Shaping a nanobody against a helix-turn-helix protein

How can one binding surface cover nonpolar side chains, satisfy exposed backbone and accommodate charges of both signs? That is the problem posed by this site on a helix-turn-helix protein from Alphaproteobacteria, where helices and loops bring a tryptophan, acidic residues and arginines together. All structures and binding effects described here are computed predictions, and none has been measured.

Target sequence: MSITAAQCRAARGLIGWSQGDLCEAADVGRATLANFELEKSTPYERTLRDVRAALESAGVMFIDQNGNGPGVRLRDRTKGT

Starting nanobody sequence: QVQLVESGGGLVQAGASLRLSCAASGSTLSKPTDVMGWYRQAPGKQRELVAAILVRSGFTNYADSVKGRFTISRDRAKNMVYLQMNSLKPEDTAVYYCNFAESWLPDAPESWGQGTQVTVSS

Each mutant is made from, and compared with, the best design so far, called the reference. The starting nanobody is the first reference, and all mutations are in the nanobody.

Q: What does S to T at position 103 do in CDR3, where the serine rests against target S57?

A: It is predicted to be tolerated, and the reference stays. Threonine keeps the contact and nanobody L105 reaches target R75, but the extra methyl group seems to add little.

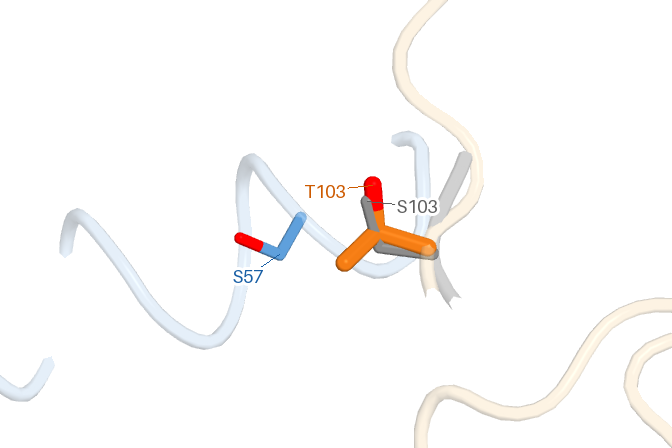
S to T at position 103 beside target S57, with the old side chain gray, the new one orange and target residues blue. In every panel, a dashed line is a polar contact in that particular model; the description keeps to bonds found in a majority of the models.

Q: P32 in CDR1 lies against target W17, D21, E24 and A25, and its backbone hydrogen-bonds to W17. How does P to Y at position 32 fare?

A: Computed binding goes down. Tyrosine hydrogen-bonds to both acids, but the backbone bond is lost, as is the salt bridge from nanobody R56 to target D21. The compact, rigid proline probably seats this loop better.

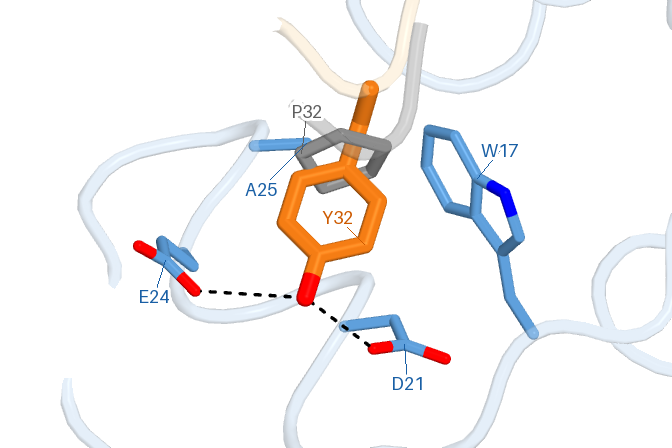
P to Y at position 32, with target W17, D21, E24 and A25.

Q: What about P to E at position 32, replacing that same proline beside target W17?

A: This is predicted to be severely damaging. No reliable bound arrangement emerges, though repulsion from target D21 and E24 is a plausible cause.

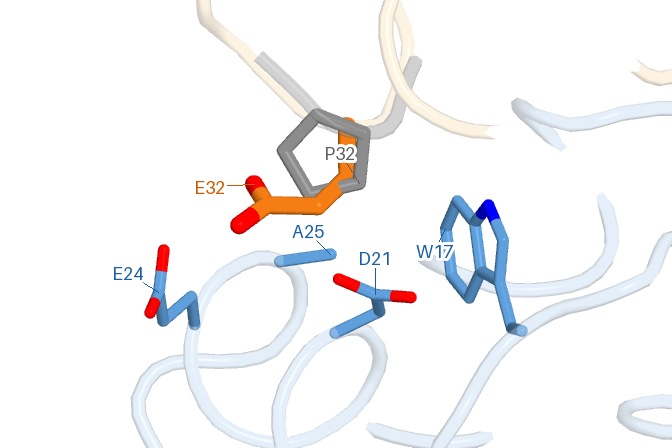
P to E at position 32, with target W17, D21, E24 and A25.

Q: R56 in CDR2 forms salt bridges with target D21 and E24. What follows from R to Q at position 56?

A: Computed binding goes down. Glutamine offers a hydrogen bond to target D21, apparently a poor exchange for the salt bridges in this reference.

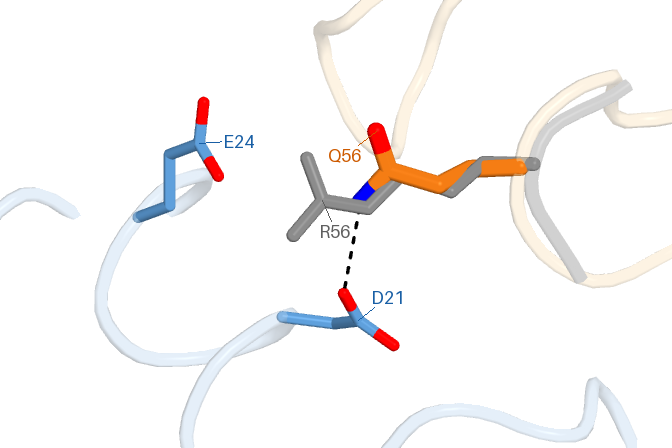
R to Q at position 56, with target D21 and E24.

Q: And R to G at position 56, which removes that salt-bridging side chain?

A: The mutation is predicted to be damaging. Glycine only grazes target I15, the nanobody shifts, and its P32 loses the backbone bond to target W17. Added loop flexibility may contribute.

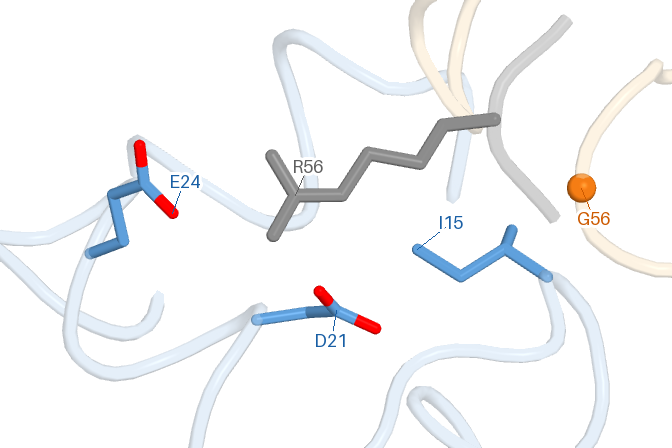
R to G at position 56, with target I15, D21 and E24.

Q: T33 in CDR1 touches target W17 and S57. What does T to L at position 33 do?

A: Computed binding goes up, and this mutant becomes the reference. Leucine keeps both contacts and reaches target A58, probably filling a nonpolar space more fully. Elsewhere, nanobody N61 gains hydrogen bonds to target D76 and the R77 backbone.

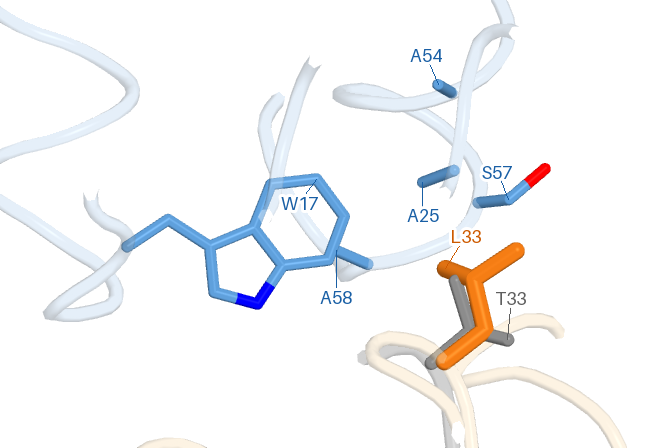
T to L at position 33, with target W17, S57 and A58.

Q: F59 in CDR2 sits against target I15 and L74. How does F to R at position 59 fare?

A: It is predicted to be advantageous, so the reference now carries both L33 and R59. Arginine retains those contacts and hydrogen-bonds to the backbone of target A58 and R75. Its hydrocarbon stem likely stands in for the ring while its tip satisfies carbonyl oxygens.

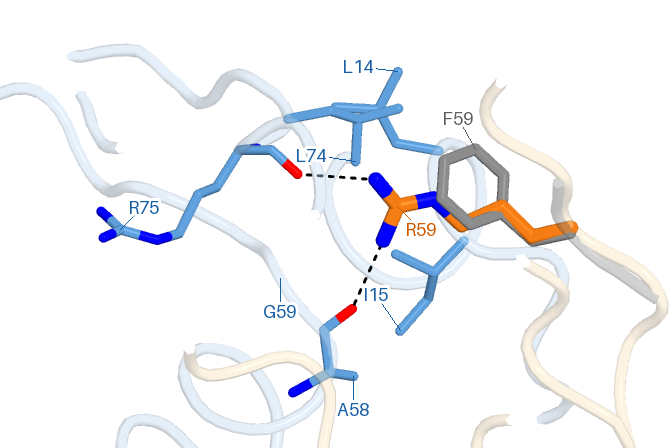
F to R at position 59, with target I15, A58, L74 and R75.

Q: P106 in CDR3 only brushes target R75 and R77. What comes of P to D at position 106?

A: Computed binding is about level, and the mutation is not kept. Aspartate hydrogen-bonds to the side chain and backbone of target T78, perhaps merely replacing bonds to water.

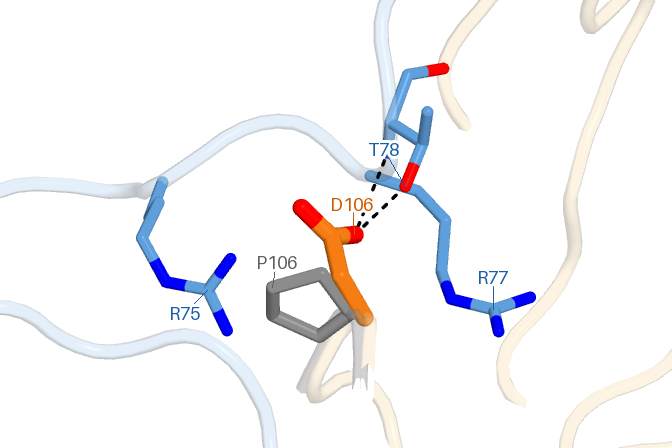
P to D at position 106, with target R75, R77 and T78.

Q: E110 in CDR3 makes a salt bridge with target R77. What does E to N at position 110 do?

A: The change is predicted to be tolerated, leaving the reference as it is. Asparagine has no lasting target contact, but nanobody Y39 picks up a hydrogen bond to target R77, which may compensate.

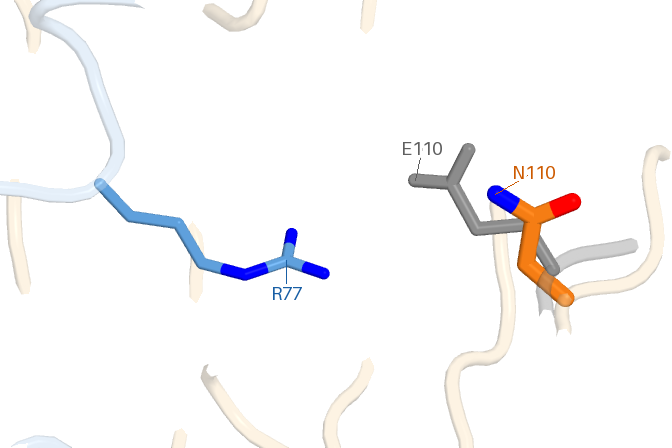
E to N at position 110, with target R77.

Q: L33 in CDR1 contacts target W17, S57 and A58. What about L to Y at position 33?

A: Computed binding goes down sharply. Tyrosine additionally reaches target A25, yet nanobody R59 loses its bonds to the target backbone. The larger ring probably disturbs the neighbouring fit.

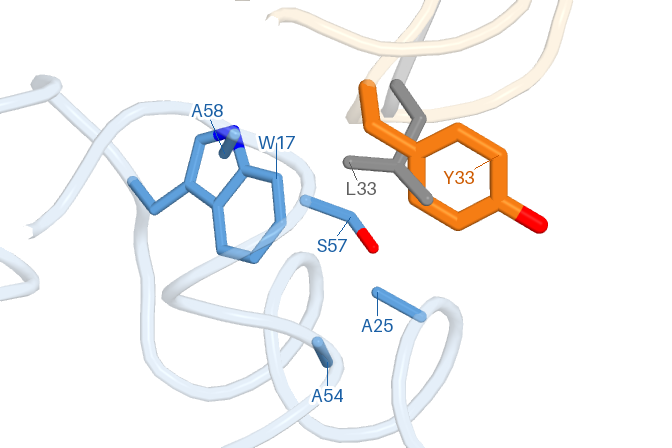
L to Y at position 33, with target W17, A25, S57 and A58.

Q: L54 in CDR2 leans on target W17. How does L to K at position 54 fare?

A: Lysine is predicted to be very damaging, and the complex cannot be modelled with confidence. The cost of burying a charge in nonpolar surroundings is a likely explanation.

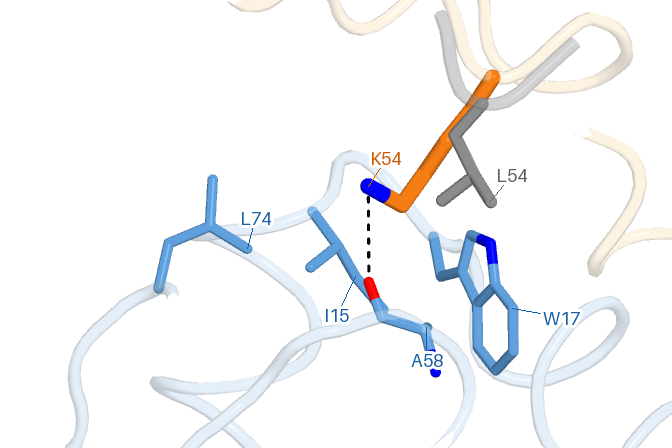
L to K at position 54, with target I15, W17, A58 and L74.

Q: And L to I at position 54, swapping the leucine on target W17 for its isomer?

A: Computed binding goes down. Isoleucine makes only glancing contact with target W17 and A58, suggesting that shape matters here as well as hydrophobicity.

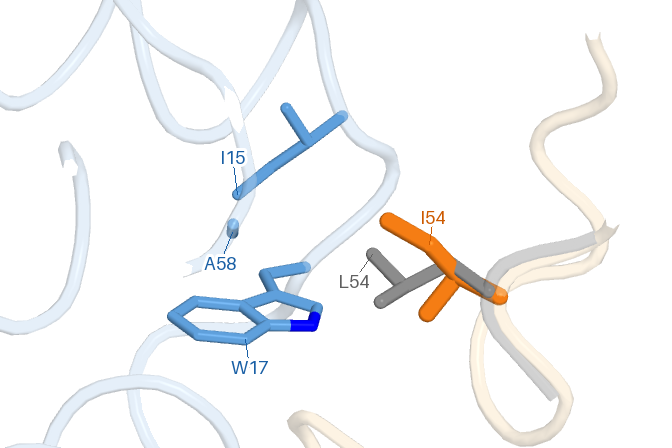
L to I at position 54, with target I15, W17 and A58.

Q: What does E to R at position 110 do, where the CDR3 glutamate pairs with target R77?

A: It is predicted to be strongly damaging. The new arginine brings a positive charge near target R77, and nanobody W104 and L105 lose hydrogen bonds to target R75 and R77, respectively. Since asparagine is tolerated, repulsion is a likelier cause than the missing salt bridge.

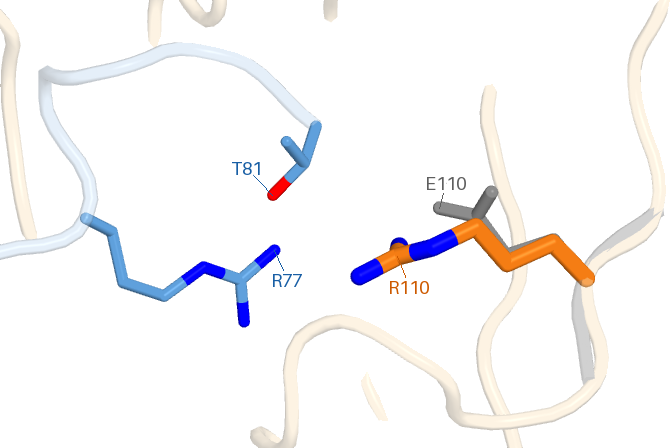
E to R at position 110, with target R77 and T81.

Q: W104 in CDR3 covers target A58, G59 and R77 and hydrogen-bonds to target S57, R75 and R77. What follows from W to E at position 104?

A: Computed binding goes down steeply. Glutamate keeps the backbone pairing with target S57 and even forms a salt bridge with target R77, but the bond to the target R75 backbone disappears, as do nanobody R59's bonds to target A58 and R75. The broad indole ring may organize this whole region.

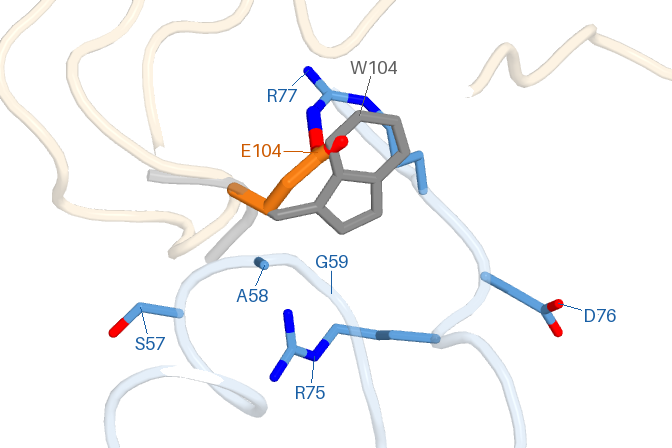
W to E at position 104, with target S57, A58, G59, R75 and R77.

Q: A52 in CDR2 lies against target R77. How does A to Y at position 52 fare?

A: This mutation is predicted to be highly damaging. Tyrosine hardly meets that arginine, and nanobody R59 loses its hold on target A58, L74 and R75. There seems to be too little room for a ring.

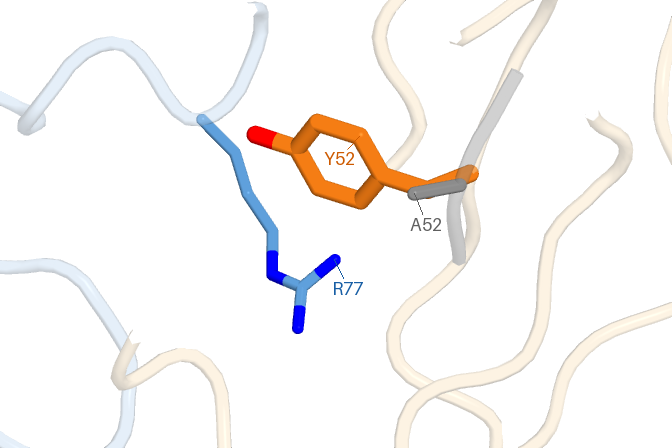
A to Y at position 52, with target R77.

Q: What comes of L to V at position 33, where the CDR1 leucine spans target W17, S57 and A58?

A: Computed binding goes down. Valine falls short of target A58, and nanobody R59 loses its bonds to the target backbone. Alongside threonine and tyrosine, this suggests a space that suits leucine's length and shape.

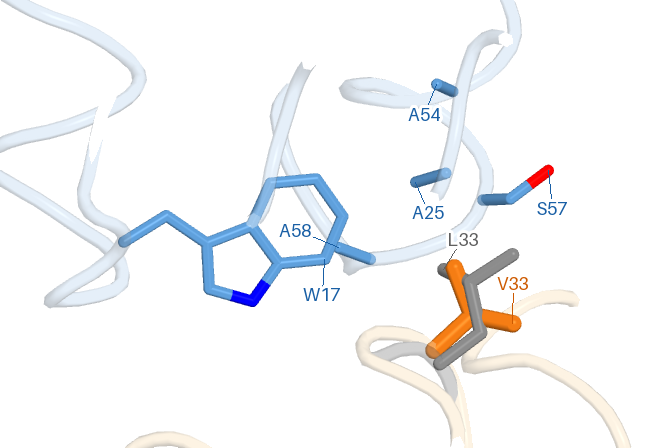
L to V at position 33, with target W17, S57 and A58.

Q: What does R to S at position 56 do, replacing the CDR2 arginine paired with target D21 and E24?

A: Serine is predicted to be tolerated, though it is not carried forward. It hydrogen-bonds to target W17, while nanobody P32 loses its own bond there. The salt bridges thus appear replaceable. Glutamine and glycine belong to an earlier reference, so either serine's new bond or the changed background could explain the difference.

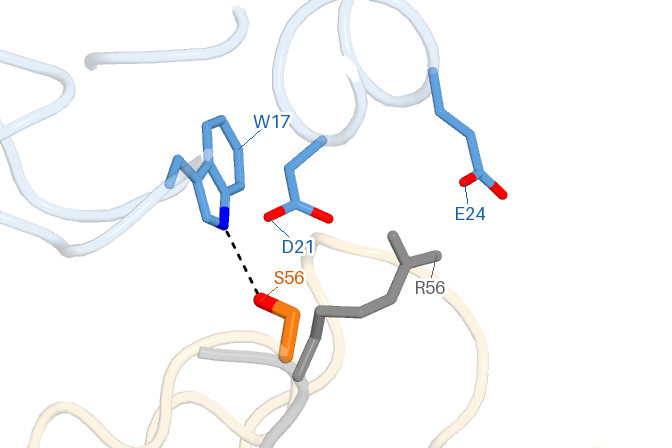
R to S at position 56, with target W17, D21 and E24.

Q: What about L to V at position 54, shortening the CDR2 side chain that meets target W17?

A: Computed binding goes down. Valine makes no consistent target contact, and nanobody P32 and S57 lose hydrogen bonds to target W17 and I15, respectively. As with isoleucine, branching near the backbone seems to reach the target less well.

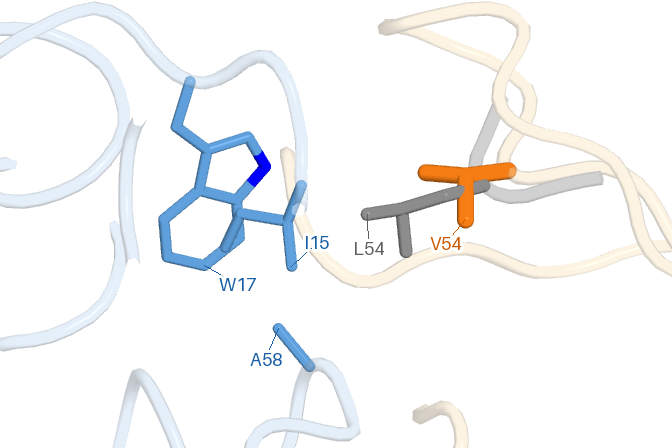
L to V at position 54, with target I15, W17 and A58.

The best design overall combines T to L at position 33 with F to R at position 59. Its predicted binding is far better than that of the starting nanobody, and its interface is modelled with confidence.

Final nanobody sequence: QVQLVESGGGLVQAGASLRLSCAASGSTLSKPLDVMGWYRQAPGKQRELVAAILVRSGRTNYADSVKGRFTISRDRAKNMVYLQMNSLKPEDTAVYYCNFAESWLPDAPESWGQGTQVTVSS

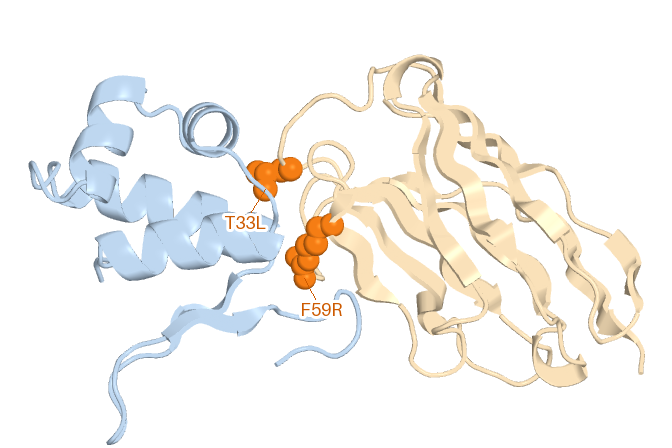
The whole final complex, with the target pale blue, the nanobody pale orange and the side chains that differ from the start as orange spheres.

The predictions favor a binder that fits closely around target W17 and A58 and hydrogen-bonds to the nearby backbone. In the nanobody, that means leucine at positions 33 and 54, proline at 32, tryptophan at 104, and arginine at 59, which supplies both nonpolar contact and hydrogen bond donors. Position 52 does better with alanine than with a large ring. There is more latitude at 103 and 106, while 56 accepts arginine or serine and 110 accepts glutamate or neutral asparagine.

The predictions disfavor tyrosine at nanobody positions 32, 33 and 52, beta-branched side chains at 33 and 54, glutamate at 32 and 104, lysine at 54, and a positive charge at 110 facing target R77. Glutamine and glycine at 56 are also disfavored, at least in the starting background. A new contact seems worth having only when it preserves the central fit around it.